The target was a putative acyltransferase from Nitrosomonadales.

Target sequence: MTAKFNIEQLHWQSPKQAMLKALREQVFIIEQSVPEYIEWDEYDESAIHLLALDDVQQAIGCARILLERGRVGRMGVLKAWRGKGVGYALLMEAIAICKAQGLTQLQLSSQTHAIQFYEKAGFVVTSDAYIDANIWHKDMVLKWG

Starting minibinder sequence: QEPPPENMDPYSPEYQEFMRQFFAELDRKYEEYRAERRRQGREPSDAEFLRAQGISAANNYIF

Every structure and binding verdict here came from a prediction of the interface, and none was measured.

Design 1 made Tyr15Phe + Phe23Tyr in the binder's first helix. Tyr15 had grazed target Gln111 and Ile135, while Phe23 lay against target Ser33, Val34 and Pro35. The pair yielded a binder predicted to grip the target more firmly than the start, and it became the running best. Phe15 settled against target Ile135, and Tyr23 kept the old contacts. Shedding the hydroxyl at position 15 may have suited that nonpolar neighbor.

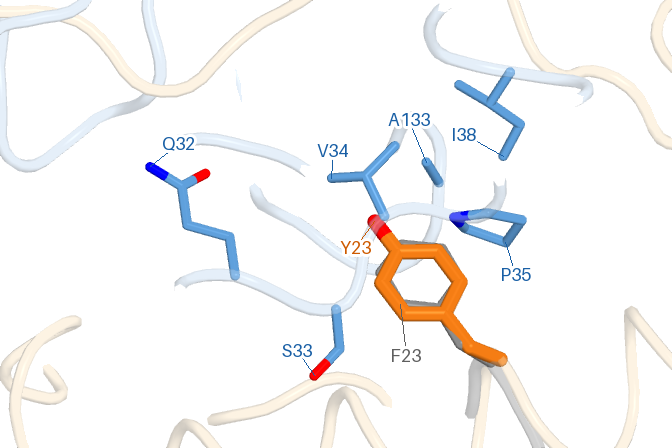
Phe23Tyr beside target Ser33, Val34 and Pro35, with the old side chain gray, the new one orange and target residues blue. Throughout, dashed lines are the polar contacts of just the one model drawn; a bond that most other predictions lack is treated as absent in the text.

Design 2 carried Pro3Leu + Asp27Ser + Tyr30Val + Asp46Val. Pro3 had touched target Ile131 and Asn134, and the other three met target Tyr37, Asp27 through hydrogen bonds. Benchmarked against the running best, the variant ranked lower for predicted binding. Leu3 kept only Ile131. The other three still reached Tyr37, but binder Phe49 no longer did. Smaller side chains may have enclosed that ring less well.

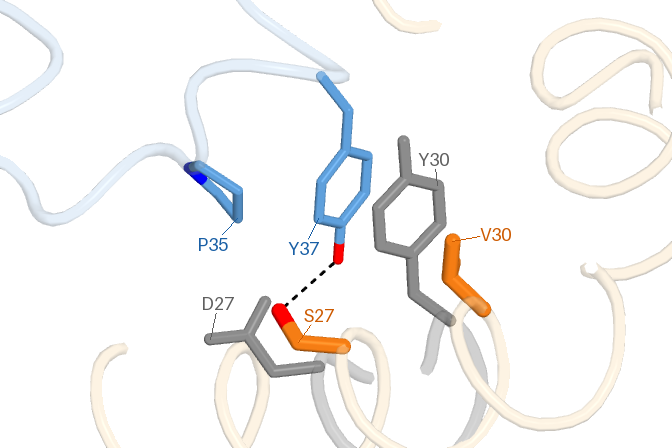
Asp27Ser and Tyr30Val with target Pro35 and Tyr37.

Design 3 combined Pro10Val + Tyr23Phe. Loop residue Pro10 had rested on target His113, and Tyr23 on target Ser33, Val34 and Pro35. Our model estimated that the pair diminished binding. Both new residues kept those partners, so the contacts did not explain the loss.

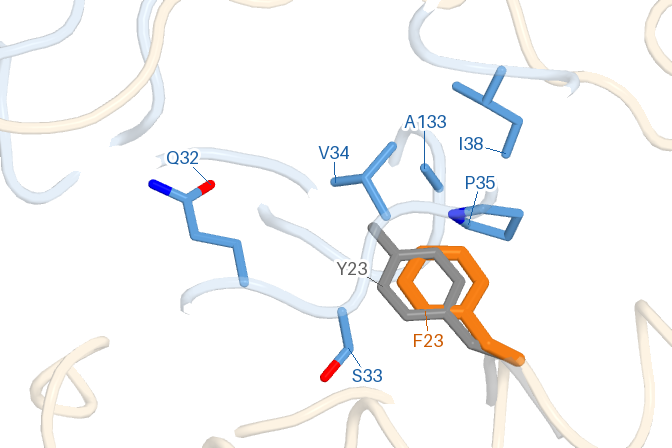
Tyr23Phe near target Ser33, Val34 and Pro35.

Design 4 placed Glu6Ser + Pro10Glu + Ile62Lys + Phe63Glu in the binder's terminal loops. Glu6 had contacted target Thr112 and Trp136, and Pro10 target His113. Ile62 and Phe63 had skimmed target Met75, with Phe63 also near target Val77 and Phe117. The model's output was severely impaired binding. Ser6 lost its packing against Thr112, and Glu10 hydrogen-bonded to His113. Lys62 formed a salt bridge with target Glu31 but approached target Arg82, while Glu63 lay against Phe117. Repulsion between positive charges, and a carboxylate on a nonpolar surface, may have outweighed the new bonds.

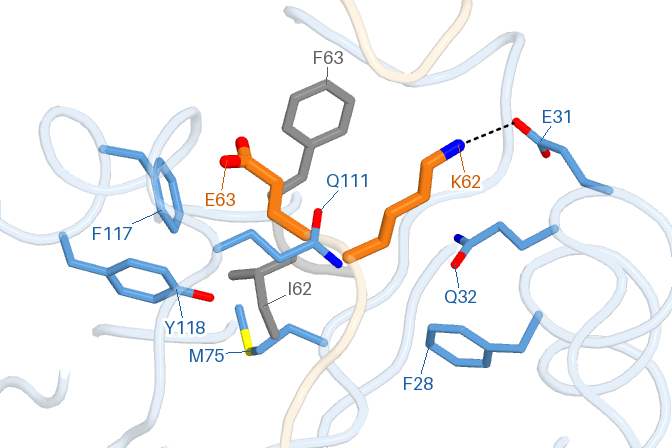
Ile62Lys and Phe63Glu with target Phe28, Glu31, Gln32 and Phe117.

Design 5 introduced Phe22Met + Asp27His + Asn59Phe + Tyr61Phe. Phe22 had covered target Ala133 and Asn134, and Asp27 had bonded to target Tyr37. In the tail, Asn59 brushed target Arg74, Ser109 and His137, and Tyr61 met target Gln111 and His113. Predicted binding suffered badly. Met22 kept its partners, Phe59 reached target Ile38, Arg74 and Ala133, and Phe61 traded His113 for target Phe28 and Val34. His27 lost the hydrogen bonds to Tyr37, one plausible cost.

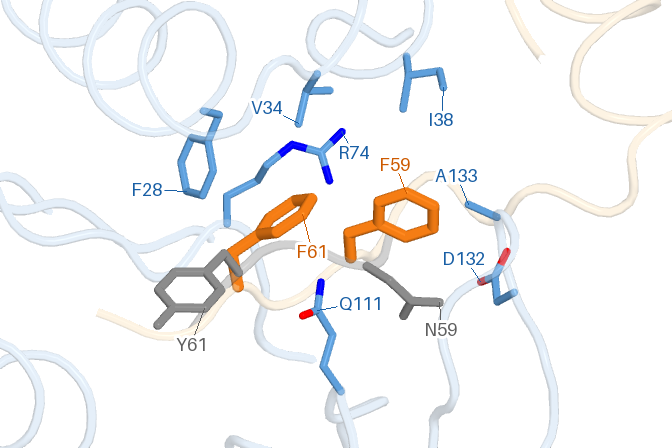
Tyr61Phe and Asn59Phe with target Phe28, Val34, Ile38 and Arg74.

Design 6 made Phe22Thr + Asp46Gly, one in each helix. Phe22 had lain on target Ala133 and Asn134, and Asp46 on target Tyr37. The variant was predicted to bind the target worse. Both smaller residues scarcely reached those partners, and binder Pro3 and Pro4 came away from Asn134. Lost packing was a likely cause, and glycine may also have loosened the second helix.

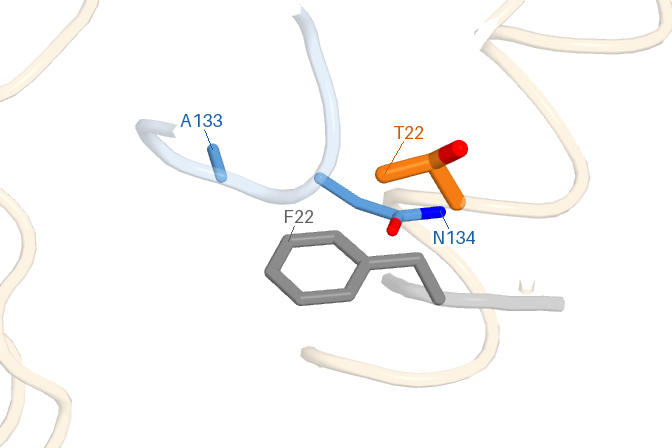
Phe22Thr beside target Ala133 and Asn134.

Design 7 paired Gln1Ser + Asn60Arg. At the N terminus, Gln1 had grazed target Asn134, while Asn60 leaned on target Phe28. This yielded a binder expected to grip the target about as firmly as the running best, and it was not carried forward. Ser1 remained peripheral and Arg60 lay against target Ile38, perhaps an even exchange of contacts.

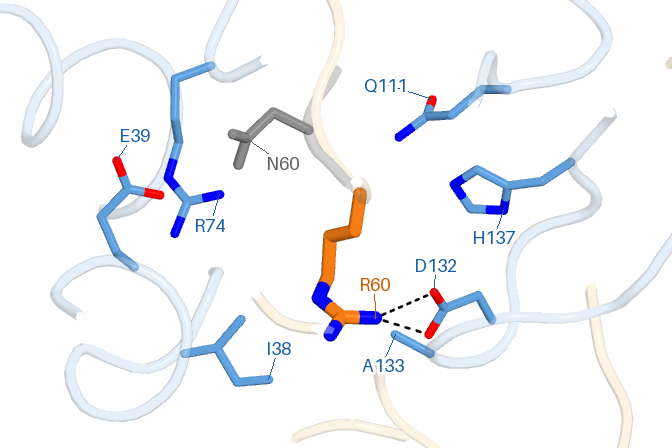
Asn60Arg near target Ile38, Glu39 and Arg74.

Design 8 carried Leu50Phe + Ile62Gln. Leu50, in the second helix, had sat against target Tyr37 and Ile38, and Ile62 had skimmed target Met75. Against the running best, the variant ranked far lower for computed binding. Phe50 kept both partners, but binder Asp46 and Phe49 lost Tyr37, and Gln62 made only glancing contacts. The bulkier ring may have crowded its neighbors off the target.

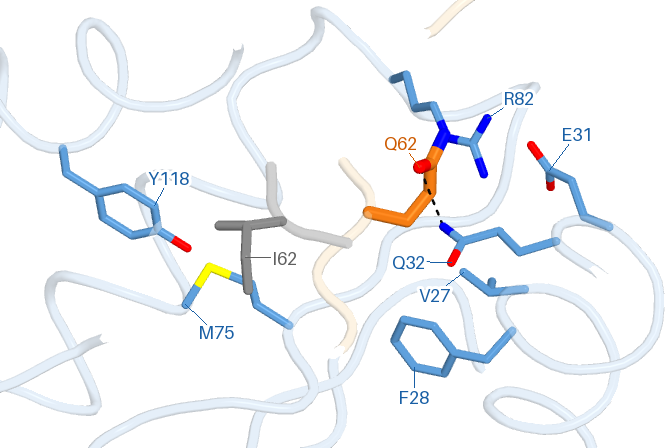
Ile62Gln with target Gln32 and Met75.

Design 9 made Glu6Met + Ile62Asn. Glu6 had touched target Thr112 and Trp136, with a backbone hydrogen bond to the former, while Ile62 hardly reached target Met75. Our model estimated that the pair boosted binding, and it became the running best. Met6 kept the old contacts and added target Ala129. Asn62 nestled against target Val27 and Gln32 and bonded backbone to backbone with Met75. Extra nonpolar contact, a better anchored tail or both could have accounted for the gain.

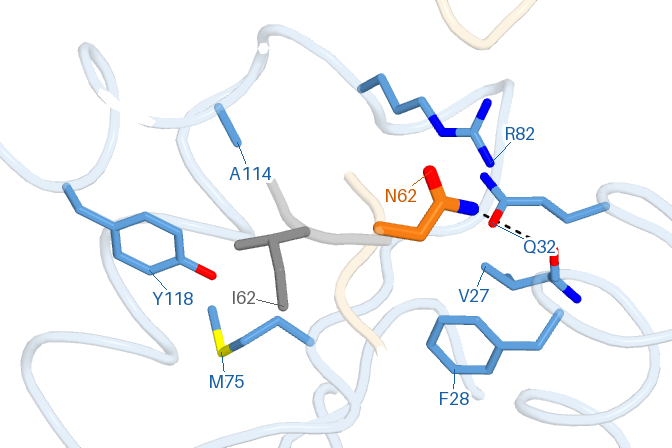
Ile62Asn near target Val27, Gln32 and Met75.

Design 10 combined Ile55Ala + Tyr61Phe. Loop residue Ile55 had touched target Ala133. Tyr61 now lay against target Gly73, Met75 and Ser109 and hydrogen-bonded to the backbone of target Val72 and Ser109. The model returned greatly impaired binding. Ala55 kept Ala133, while Phe61 sat on target Met75 and Tyr118 with a backbone bond to target Gln32. Losing the tyrosine's bonds may have mattered in this setting, though the shorter side chain at 55 could have contributed.

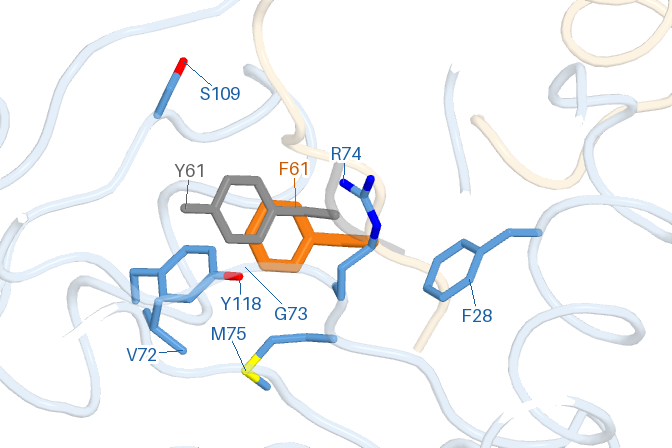
Tyr61Phe with target Val72, Met75, Ser109 and Tyr118.

Design 11 put Ala57Tyr + Asn62Val in the tail. Ala57 had made a backbone hydrogen bond to target Arg74, and Asn62 had engaged target Val27, Gln32 and Met75. Predicted binding was essentially unaffected, and the running best stood. Tyr57 added target Tyr43, and Val62 added target Phe28 and a backbone bond to target Val77. The earlier backbone bonds survived, and perhaps mattered more than the added packing.

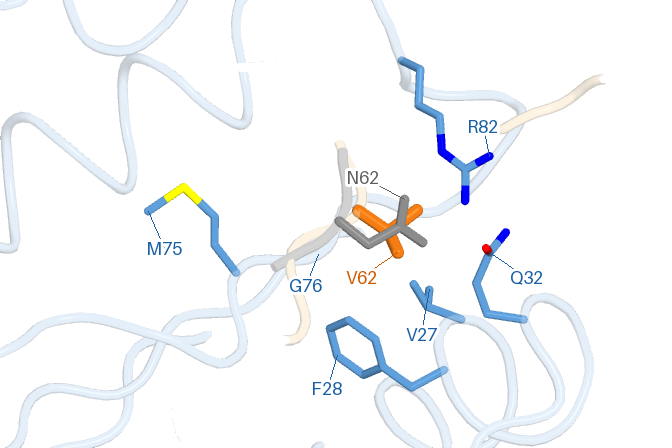
Asn62Val beside target Val27, Phe28, Gln32 and Met75.

Design 12 introduced Leu26Asn + Leu50His + Tyr61Trp + Asn62Ile. Both leucines had touched target Tyr37. Tyr61 had bonded to target Val72 and Ser109, and Asn62 to target Met75. The variant was predicted to bind the target much worse. It could not be placed reliably, so its contacts were unknown. Polar replacements for the leucines and a larger ring at 61 were possible liabilities.

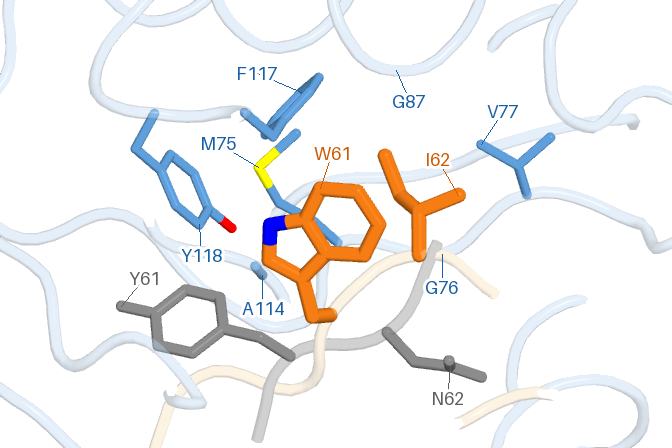
Tyr61Trp and Asn62Ile with target Met75, Val77, Phe117 and Tyr118.

Design 13 carried Pro4Ile + Met6Glu + Tyr23Phe + Tyr61Phe. Pro4 had touched target Asn134, Met6 target Thr112, Ala129 and Trp136, and Tyr23 target Ser33 through Pro35. Tyr61 had bonded to target Val72 and Ser109. The resulting binder was modelled as gripping far less firmly than the running best. Ile4 made backbone bonds to Asn134 and Trp136, and Phe23 kept its partners. Glu6 lost Ala129, and Phe61 moved to target Phe28, Gln32 and Val34. Undoing two earlier substitutions while shifting the tail may have compounded the loss.

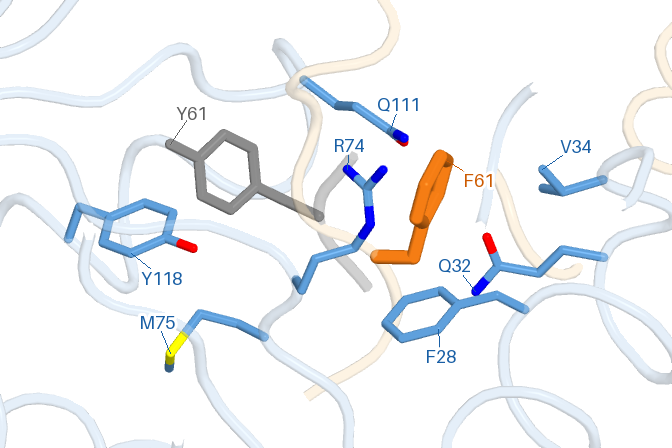
Tyr61Phe near target Phe28, Gln32 and Val34.

Design 14 made Tyr23Gln + Asn60Gln. Tyr23 had covered target Ser33 through Pro35, and Asn60 now hydrogen-bonded to target Glu39 and the backbone of target Arg74. Benchmarked against the running best, the variant ranked much lower for predicted binding. No dependable arrangement of the complex emerged, so blaming either the missing ring or the longer amide remained a guess.

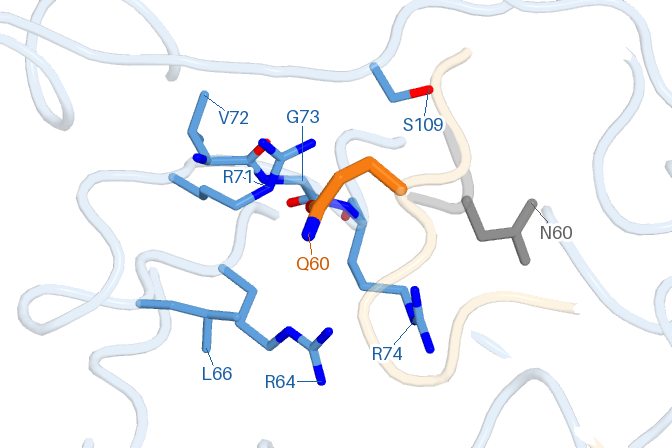
Asn60Gln with target Val72, Gly73, Arg74 and Ser109.

Design 15 combined Met8Ala + Phe18His + Asp27Thr + Tyr61Phe. Loop residue Met8 had brushed target His113, and Phe18, in the first helix, target Asn134. Asp27 had bonded to target Tyr37, and Tyr61 to target Val72 and Ser109. Our model estimated that the set boosted binding, and it became the running best. Ala8 stayed peripheral, His18 hydrogen-bonded to Asn134, and Thr27 added packing against Tyr37 while keeping the bonds. Phe61 lay against target Gln111, His113 and Ala114. The gains at 18 and 27 may have helped. Tyr61Phe had also appeared in three large losses, so its effect probably depended on its company.

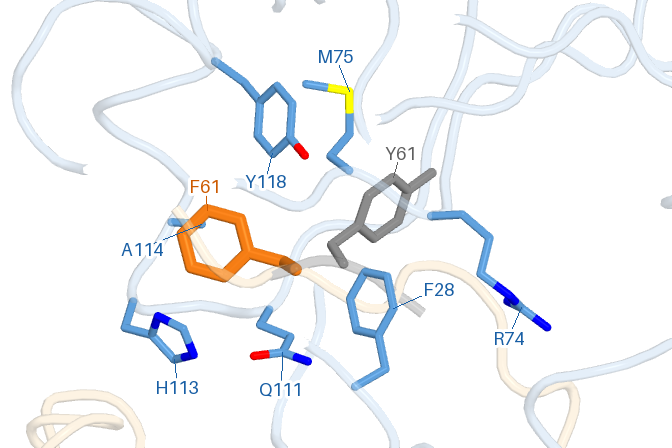
Tyr61Phe beside target Gln111, His113 and Ala114.

Design 16 paired Leu50Gln + Ala57Met. Leu50 had rested on target Tyr37 and Ile38, and Ala57 had made a backbone bond to target Arg74. The model's output was impaired binding. Gln50 kept Ile38 but exchanged packing against Tyr37 for a hydrogen bond to its backbone. Met57 reached target Leu66 and lost the Arg74 bond. The new contacts apparently did not repay those given up.

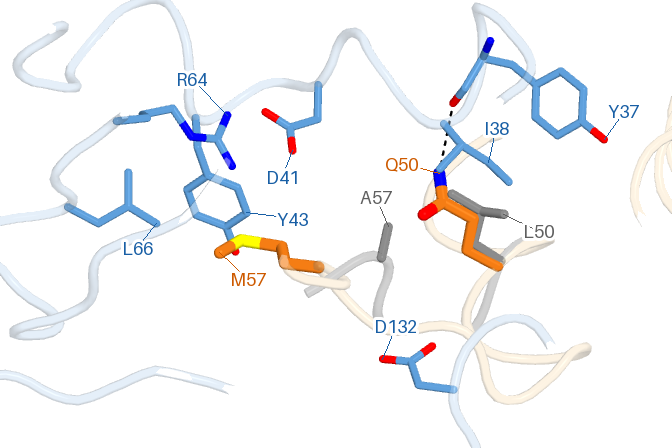
Ala57Met and Leu50Gln with target Tyr37, Ile38 and Leu66.

Design 17 placed Gln16Tyr + Asp46Phe in the helices. Gln16 had only grazed target Glu31, and Asp46 target Tyr37. Computed binding suffered heavily. Tyr16 hydrogen-bonded to Glu31 and Phe46 met Tyr37, but binder Phe49 lost that ring. Binder Gln1 and Pro4 also lost backbone bonds to target Asn134 and Trp136. The added bulk may have shifted the binder's seating.

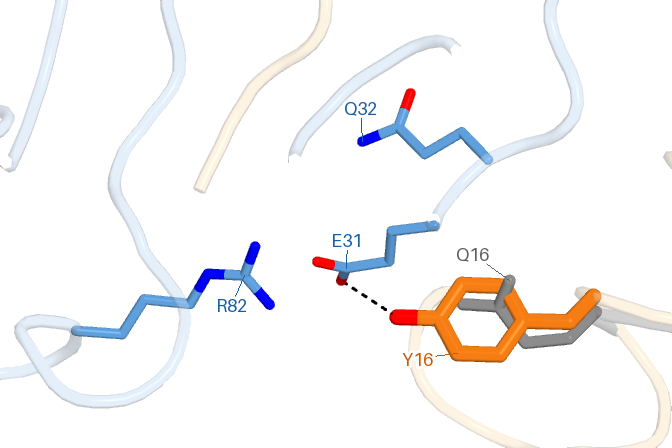
Gln16Tyr near target Glu31, Gln32 and Arg82.

Design 18 made Thr27Val + Leu50Thr. Thr27 had both touched and hydrogen-bonded to target Tyr37, and Leu50 had covered target Tyr37 and Ile38. The variant was expected to bind the target far worse. Binder Val27 touched target Pro35 instead, and Thr50 scarcely reached either partner. Valine lacks threonine's hydroxyl and threonine lacks leucine's reach, so the hold on Tyr37 probably loosened from both helices.

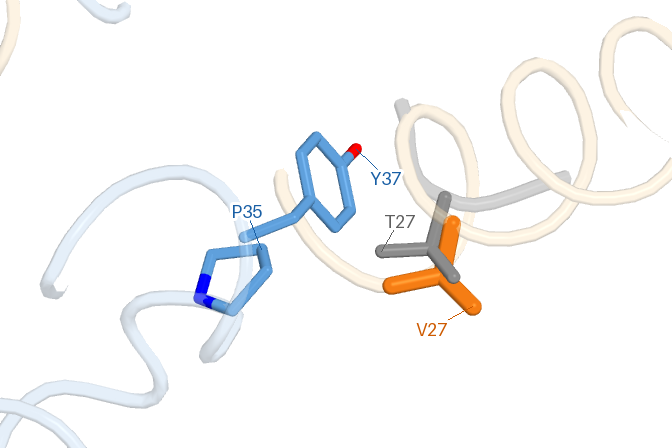
Thr27Val with target Pro35 and Tyr37.

Design 15 was the overall best, with predicted binding far better than the start and a confidently modelled interface. It carried Glu6Met + Met8Ala + Tyr15Phe + Phe18His + Phe23Tyr + Asp27Thr + Tyr61Phe + Ile62Asn.

Final sequence: QEPPPMNADPYSPEFQEHMRQFYAELTRKYEEYRAERRRQGREPSDAEFLRAQGISAANNFNF

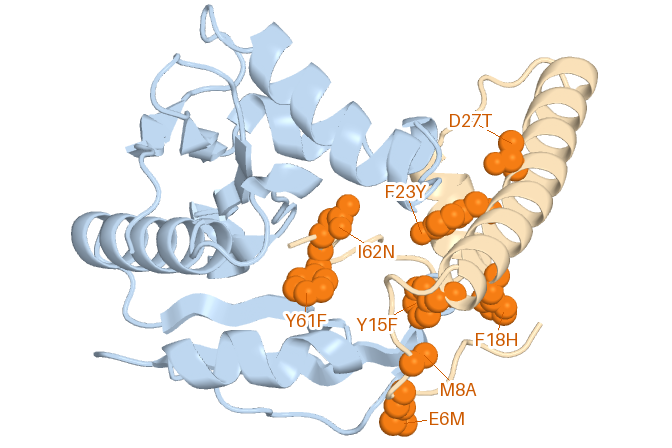
The whole final complex, with the target pale blue, the binder pale orange and side chains that differ from the start as orange spheres.

No substitution was tested alone, so the target's preferences remained inferences. Around target Tyr37 and Ile38, the predictions favored binder Leu50, the rings of Tyr30 and Phe49, and a small hydrogen-bonding residue such as Thr27. They favored binder Tyr23 over target Ser33 through Pro35. Along target Ala129 through Trp136, they favored nonpolar binder residues Pro3, Met6, Phe15 and Phe22, with His18 supplying a hydrogen bond. The preferred tail made backbone bonds to target Arg74, Met75 and Val77, with asparagines at 60 and 62 and phenylalanine at 63. Valine appeared tolerable at 62, and the choice of ring at 61 depended on context. The predictions disfavored designs that replaced binder Leu50, removed the rings at 22 or 23, lost the hydrogen bonds at 27, put charges at 62 and 63, or added bulky aromatics at 16 and 46.